A nanobody against a cyanobacterial anti-sigma factor antagonist

The surface that this nanobody covered on its target, an anti-sigma factor antagonist from Cyanobacteriota, was largely helical and bordered by loops. It mixed leucines, methionines and valines with small polar residues and a few charges.

Target sequence: MNPEVRVMQPSGRLDVTNVNQFRREVADIAAFSPKFLLIDLKDITFMDSSGLGALVAALKTVRSSGGDLALCSPTDQVQMLFDLTSMGTIFKVYANVKEFTARTGVNVKI

Starting nanobody: QVQLQESGGGLVQAGGSLRLSCAASGSSGSIIFSGWYRQAPGKQREFVAISSDGRAKFAGSVKGRFTISRDNAKNTVYLQMNSLEPEDTAVYYCNVFIGDDQYWGQGTQVTVSA

Structure prediction before any mutation:
Amino acid sequence: MNPEVRVMQPSGRLDVTNVNQFRREVADIAAFSPKFLLIDLKDITFMDSSGLGALVAALKTVRSSGGDLALCSPTDQVQMLFDLTSMGTIFKVYANVKEFTARTGVNVKI
Amino acid sequence: QVQLQESGGGLVQAGGSLRLSCAASGSSGSIIFSGWYRQAPGKQREFVAISSDGRAKFAGSVKGRFTISRDNAKNTVYLQMNSLEPEDTAVYYCNVFIGDDQYWGQGTQVTVSA
Repeated sequence: MNPEVRVMQPSGRLDVTNVNQFRREVADIAAFSPKFLLIDLKDITFMDSSGLGALVAALKTVRSSGGDLALCSPTDQVQMLFDLTSMGTIFKVYANVKEFTARTGVNVKI
Repeated sequence: QVQLQESGGGLVQAGGSLRLSCAASGSSGSIIFSGWYRQAPGKQREFVAISSDGRAKFAGSVKGRFTISRDNAKNTVYLQMNSLEPEDTAVYYCNVFIGDDQYWGQGTQVTVSA
């Protein structure tokens, strides 16, 4: 049986105004106990410290369900935050979905 | 259990300065990153700054006027606000990430009069 991957594609801002909705979406996905949650950040144009905290919370939530979290396609602004805070070392970050599948051997399924 | 103590707010005339403090206590860990936010009456809470280990990024509206610093021994983050304008009037909130959790302060009022 192939491992299950679930994909989130948030858009616009991941900031103090919407992190609670983001957390609820992660919790809903984690309830299915996926092997991976892949968060595709290609459409996130702005993130703040609240958004970064929400990504860490997502990591914890998915791991508690038995899976792991992967990120891909950080925009320049998001990558700058990862560099600023050194949080890139905590996350499995891929250039895009294609690199994720190549590096993990896991097929992406929506 | 982590507690945040914000201080340093108050009333100041335009062009003046304030330094806000956000002290974290009750944690076995160090601050990993922190942020400052503000909320003016009738508006949503908005981003002001994020920092880690003395490096920082600021919202465009405060860039060049605000700076951020940290005292790791005291688990305290400071927001130095210079050249204050009436548009800076808001409740300022600190946000800190310690260990693997994020915490919010209760807020401190900053009022800038003309």

Structures and outcomes alike were computed rather than measured, so every statement about binding is a prediction drawn from a modeled interface. Residues are numbered sequentially along each chain, not by an antibody scheme. Each mutant was made from the best design so far and compared with it.

The first mutant carried S34→N in CDR1, where the serine had only grazed the target's S49. It came out ahead in the prediction and was kept. The asparagine grazed S49 too, so the contacts did not explain the gain.

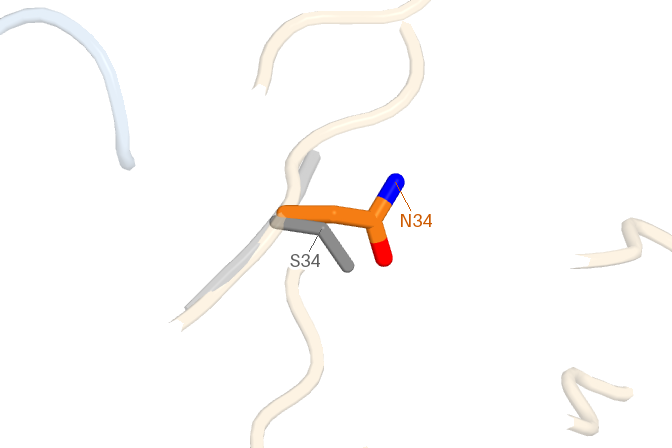
S34→N, with no target residue near enough to draw; close-ups show old side chains in gray, new ones in orange and target residues in blue. Throughout, dashed lines are the polar contacts of just the one model drawn; the text goes by what most predictions agree on, which may be fewer bonds.

F33→Y added a hydroxyl to a CDR1 ring that lay against the target's S49, L52, T85 and M87. The edit was expected to hurt badly, and the mutant could not be placed reliably on the target. A hydroxyl is costly to bury unless it finds a partner, and perhaps it found none in this background.

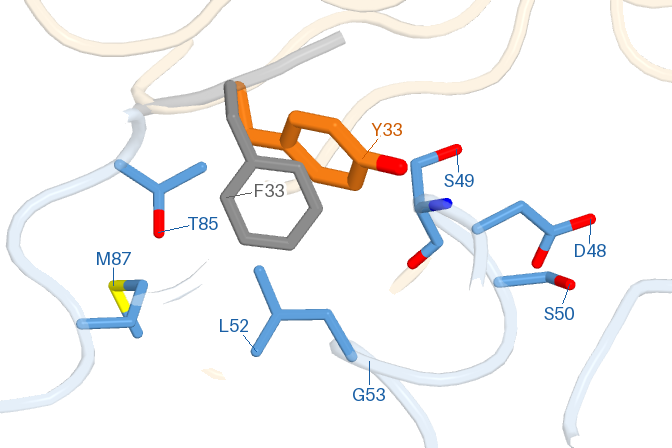
F33→Y laid onto the earlier pose, with target S49, L52, G53, T85 and M87.

G29→S and N95→Y came together. G29 in CDR1 had no lasting target contact, while N95 in CDR3 hydrogen-bonded to the target's S49. The mutant scored far below the best design so far. With no trustworthy pose, the loss could not be assigned to either edit.

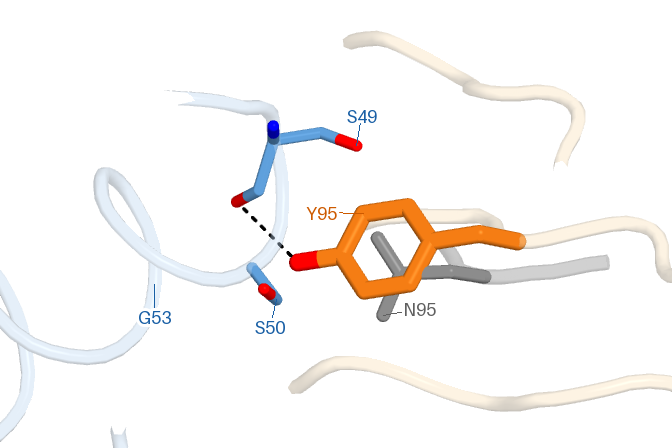
N95→Y beside target S49, S50 and G53.

The next mutant combined F33→Y with N95→Y, changing the ring against the target's S49, L52, T85 and M87 and the amide bonded to S49. It was expected to be a much weaker binder. Its placement was uncertain, and the result showed only that the two tyrosines did not suit the design as it then stood.

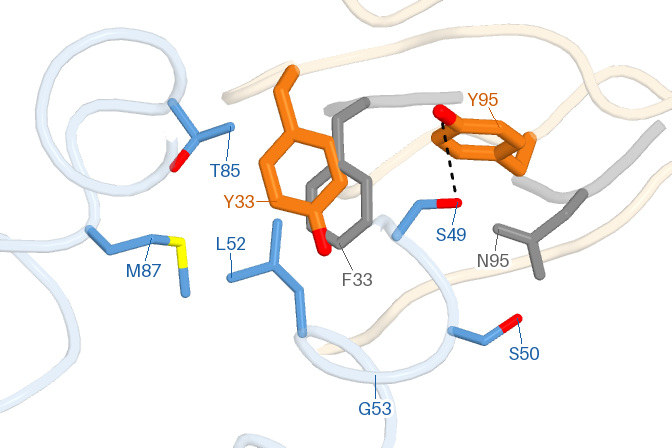
F33→Y and N95→Y with target S49, S50, L52, G53, T85 and M87.

N95→Y was then paired with Q102→E in CDR3. Both old residues had hydrogen-bonded to the target's S49, the glutamine through the serine's backbone. The pair was expected to enhance affinity and was carried forward. Y95 rested against the target's S49 and S50 and bonded to the S49 backbone. E102 formed a salt bridge with the target's R23, and the binder's D101 regained one with the target's K60. The ring plausibly covered the small serines better than an amide could, while the acid suited a basic edge, though the two effects were not separated.

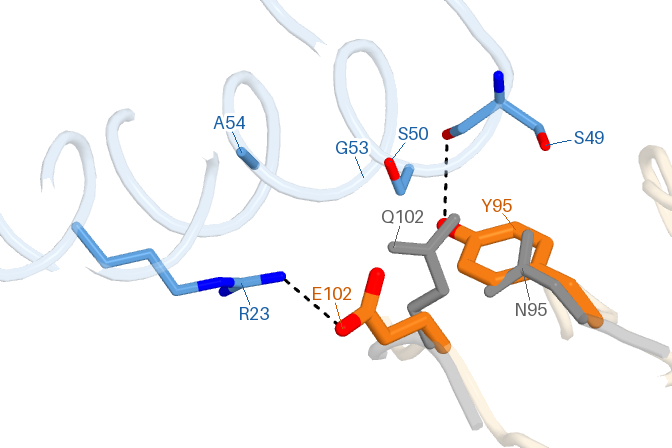
Q102→E and N95→Y with target R23, S49, S50 and G53.

F33→Y was next combined with G35→Q. The phenylalanine had contacted the target's S49, L52, T85 and M87, and the CDR1 glycine had just brushed S49. This mutant fell far behind in the prediction and had no dependable pose. Glutamine may have been too long for the space beside S49, but it was not tested alone.

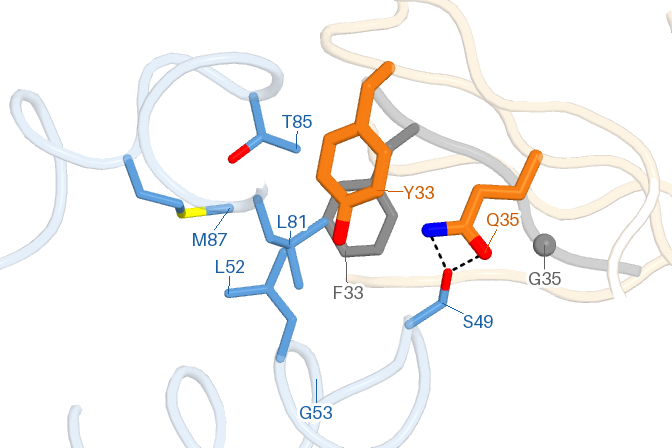
F33→Y and G35→Q near target S49, L52, L81, T85 and M87.

Another mutant carried G35→V, I50→G and F97→R. G35 had brushed the target's S49, I50 in CDR2 had lain against its S49, L81 and L84, and F97 in CDR3 had covered its G53, V56 and M87. Together the edits were expected to reduce affinity sharply, and no convincing complex emerged. Removing one hydrophobic side chain and replacing another with a charge probably left the target's nonpolar patch poorly covered.

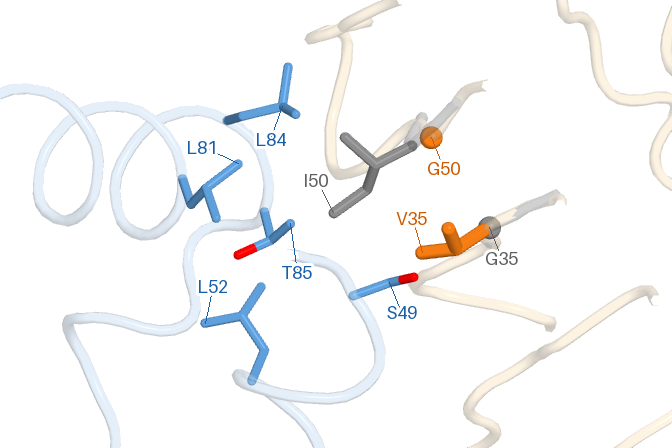
I50→G and G35→V laid onto the earlier pose, with target S49, L52, L81, L84 and T85.

R55→L and Y95→S followed. R55 in CDR2 had hydrogen-bonded to the backbone of the target's L84, and Y95 had covered the target's S49 and S50 while bonding to the S49 backbone. The mutant scored far below the best design so far, and its position was unresolved. Leucine could not make the arginine's bond and serine could not fill the ring's space, so either might have mattered.

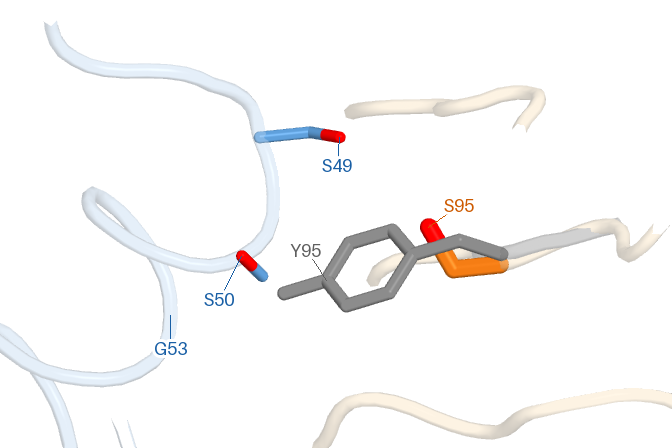
Y95→S laid onto the earlier pose, beside target S49, S50 and G53.

R55→V and E102→Y replaced the arginine bonded to the target's L84 backbone and the glutamate paired with the target's R23. A large loss of affinity was predicted, again without a reliable pose. Neither new side chain was charged, and the loss of the salt bridge was one plausible cause.

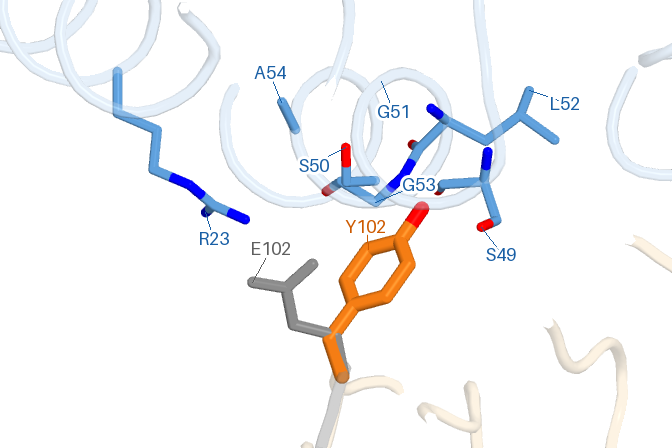
E102→Y laid onto the earlier pose, with target R23, S49, S50 and G53.

F33→Y was then joined by K57→I in CDR2. F33 had lain against the target's S49, L52, T85 and M87, and the lysine against its M80. This mutant was expected to be a stronger binder and became the best design so far. Y33 kept the old ring's contacts and added hydrogen bonds to the backbone of the target's S49 and G53. I57 touched the target's L84 as well as M80, a natural setting for a branched hydrocarbon. Since F33→Y had fared badly in other combinations, its value seemed to depend on the surrounding residues, perhaps because they determined whether the hydroxyl reached its partners.

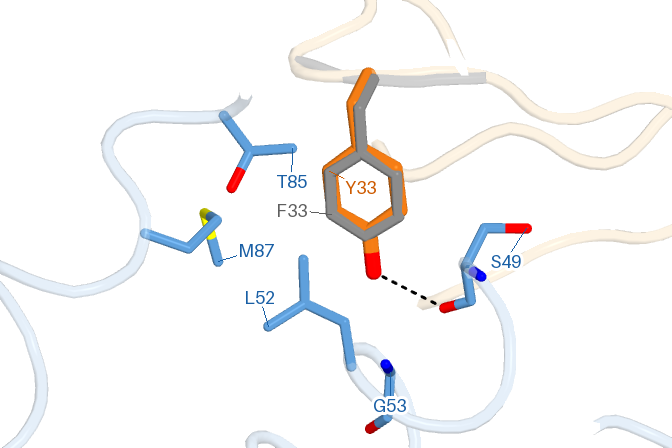
F33→Y with target S49, L52, G53, T85 and M87.

Y33→W, Y95→N and D100→L were made together. Both tyrosines had bonded to the target's S49 backbone, Y33 also to that of G53, and D100 in CDR3 had formed a salt bridge with the target's K60. The combination was expected to hurt greatly. W33 still touched the target's L52, T85 and M87 but lost the hydrogen bonds, and N95 only skimmed its S49 and S50. The binder's F97 also left the target's M87. L100 reached the target's V56, K60 and I90, but the losses around S49 apparently outweighed anything it offered.

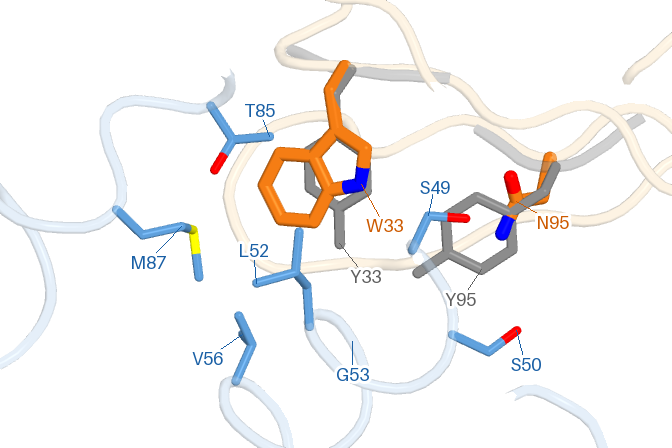
Y33→W and Y95→N with target S49, S50, L52, G53, T85 and M87.

I50→V shortened a side chain lying against the target's S49, L81 and L84, and the accompanying R55→K changed one that by then simply rested on L84. Predicted affinity was essentially unchanged, and the mutant was not adopted. Both new residues kept those contacts, although the binder's S52 lost touch with the target's L84 and T85. Conservative changes seemed to be tolerated here.

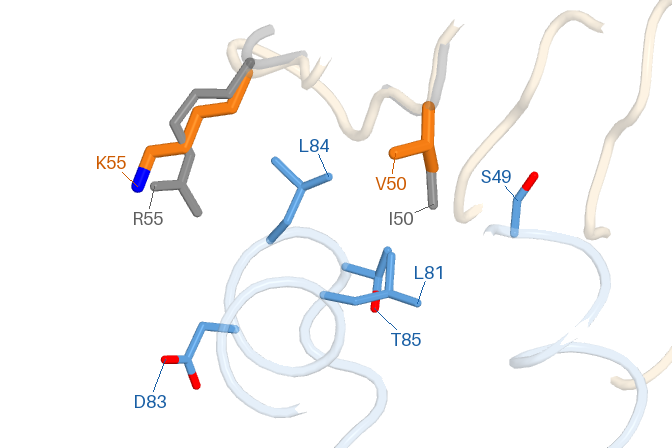
I50→V and R55→K with target S49, L81, L84 and T85.

Y33→W was also tried with G35→N. The tyrosine had bonded to the target's S49 and G53 backbone, and the glycine had lightly touched S49. The mutant came out far behind in the prediction, with no credible placement. Tryptophan lacks the tyrosine's hydroxyl, and both edits added bulk near S49, where there was probably little room.

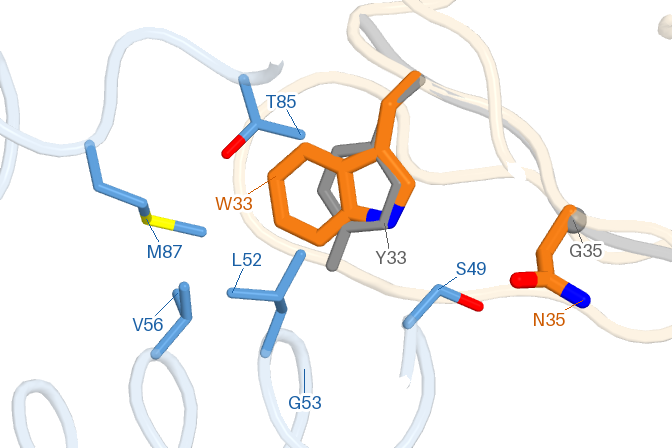
Y33→W and G35→N near target S49, L52, G53, T85 and M87.

G35→S, R55→K and D100→L made up the next mutant. G35 had brushed the target's S49, R55 had rested on its L84, and D100 had held its K60 by a salt bridge and a backbone hydrogen bond. The set was expected to help, and all three edits were kept. S35 hydrogen-bonded to the target's S49, while the binder's Y37 exchanged its bond to that side chain for close packing. L100 gave up the salt bridge but kept the backbone bond and lay against the target's V56. K55 hardly reached L84, and the binder's F97 lost contact with the target's G53. A small hydroxyl beside S49 and more nonpolar cover on V56 were plausible sources of the gain, though neither was isolated.

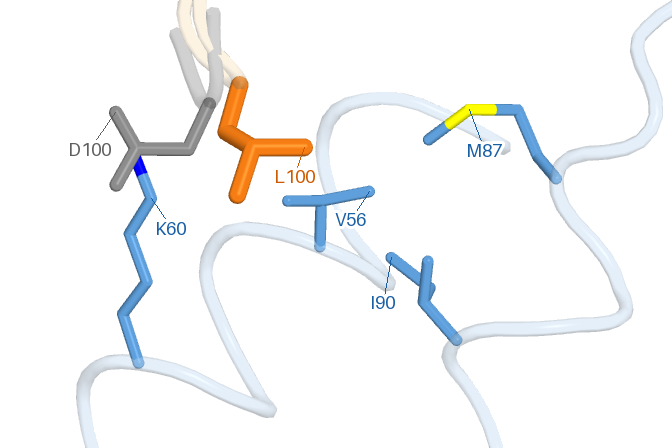
D100→L with target V56, K60, M87 and I90.

Y95→W and L100→I altered the ring over the target's S49 and S50 and the leucine against its V56. They were expected to reduce affinity greatly. W95 touched only S49 and made no hydrogen bond, and I100 contacted the target's K60 instead of V56. The binder's Y33 lost the target's S49 and L52 and bonded to the T85 backbone. These similar side chains apparently differed enough in shape to disturb a neighbor.

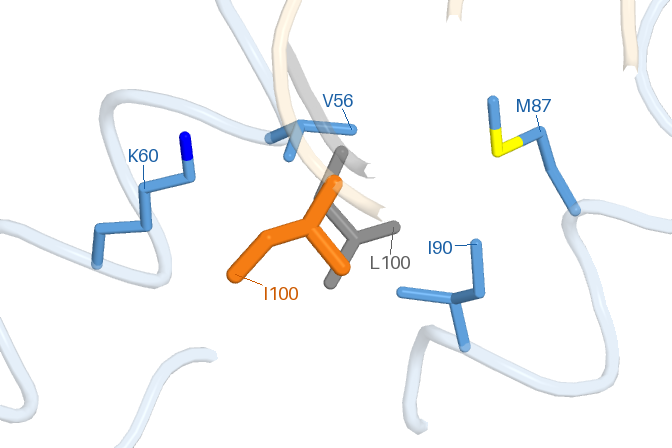
L100→I with target V56, K60, M87 and I90.

I50→V was next combined with F97→E and D101→E. I50 had touched the target's S49, L81 and L84, F97 its V56 and M87, and D101 had paired with its K60. The mutant was expected to be a far weaker binder and could not be positioned with confidence. Valine had been tolerated at position 50 and the change at 101 kept the charge, so the likeliest cause was an acid placed against nonpolar residues at 97.

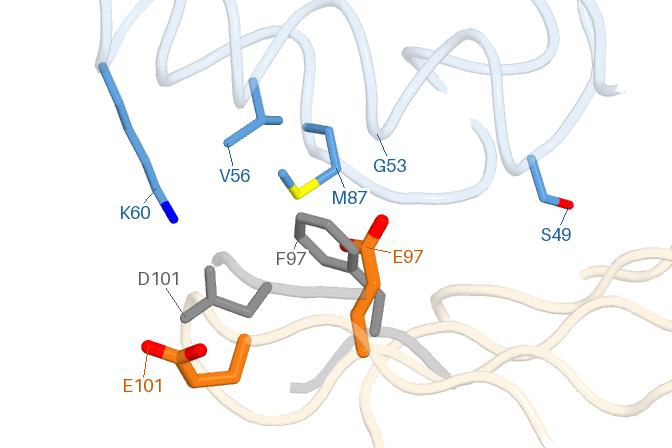
F97→E and D101→E laid onto the earlier pose, with target G53, V56, K60 and M87.

S35→G and E102→Q restored two starting residues, replacing the serine bonded to the target's S49 and the glutamate paired with its R23. The mutant scored far below the best design so far. G35 made no stable contact, and Q102 bonded to the S49 backbone in place of the salt bridge. The binder's Y33 also lost its bonds to the target's S49 and G53. New contacts elsewhere, including the binder's F97 with the target's I90, evidently did not compensate, which suggested that the polar contacts supported one another.

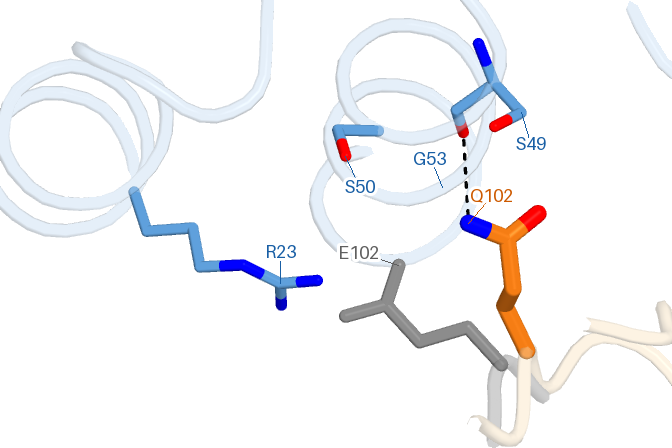
E102→Q with target R23, S49, S50 and G53.

I57→L and Y95→N changed the isoleucine touching the target's M80 and L84 and the tyrosine covering its S49 and S50. The pair was expected to hurt considerably. L57 kept L84 but missed M80, N95 scarcely met S49, and the binder's Y33 lost its bond to the target's G53. Thinner coverage at both sites was the likely reason, although the share of each was unknown.

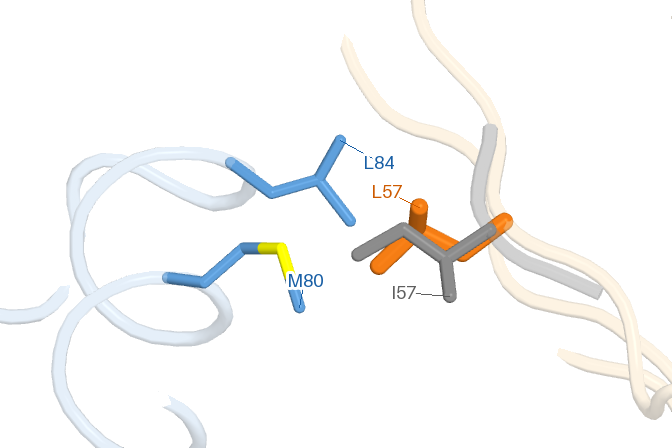
I57→L with target M80 and L84.

Y95→S was also made alone, removing the ring that lay over the target's S49 and S50 and bonded to the S49 backbone. It came out far behind in the prediction. The new serine made only glancing contact with S49. The binder's Y37 gained hydrogen bonds to both target serines, but its Y33 lost those to the target's S49 and G53 backbone. This single edit showed that the tyrosine mattered in this background, probably both for its own contacts and for keeping Y33 in place.

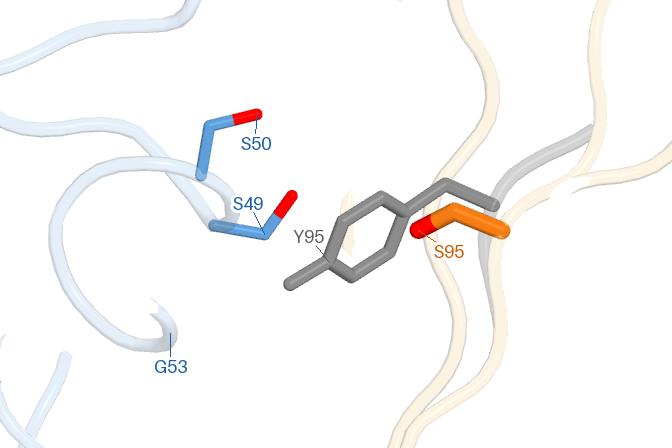
Y95→S beside target S49, S50 and G53.

The best design overall carried F33→Y, S34→N, G35→S, R55→K, K57→I, N95→Y, D100→L and Q102→E. It was expected to be a far stronger binder than the starting nanobody, and its interface was modeled with confidence.

Final nanobody: QVQLQESGGGLVQAGGSLRLSCAASGSSGSIIYNSWYRQAPGKQREFVAISSDGKAIFAGSVKGRFTISRDNAKNTVYLQMNSLEPEDTAVYYCYVFIGLDEYWGQGTQVTVSA

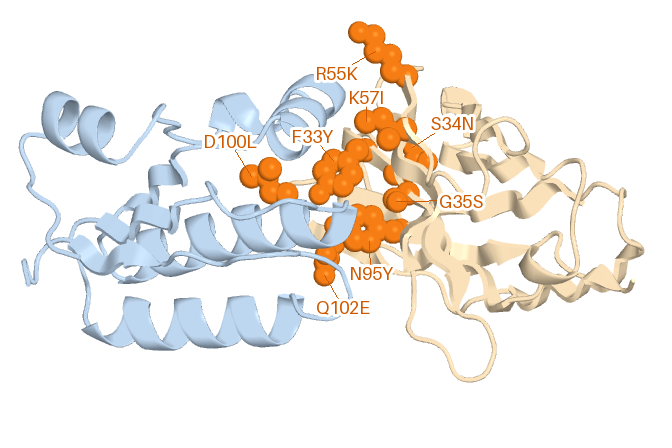
The whole final complex, with the target in pale blue, the binder in pale orange and the side chains that differ from the start as orange spheres.

The predictions favored a binder that surrounded the target's S49 with closely fitting hydroxyl-bearing side chains: tyrosines at 33, 37 and 95 and a serine at 35. The tyrosines at 33 and 95 paid off only in certain combinations, but once they were established, every mutant that replaced either fared much worse. Tryptophan at these two positions, a small residue at 95, and glutamine, asparagine or valine at 35 appeared only in mutants with large predicted losses.

Around that center, the predictions favored nonpolar cover: isoleucine or valine at binder position 50 for the target's L81 and L84, isoleucine at 57 for its M80 and L84, phenylalanine at 97 for its V56 and M87, and leucine at 100 for V56. Charge at 97 and glycine at 50 looked best avoided, although both were tested only alongside other edits. The unedited framework residues R45, F47 and W104 covered the target's loops at V16, F46 and D48. Charge was favored at the edges, with acids at binder positions 101 and 102 meeting the target's K60 and R23.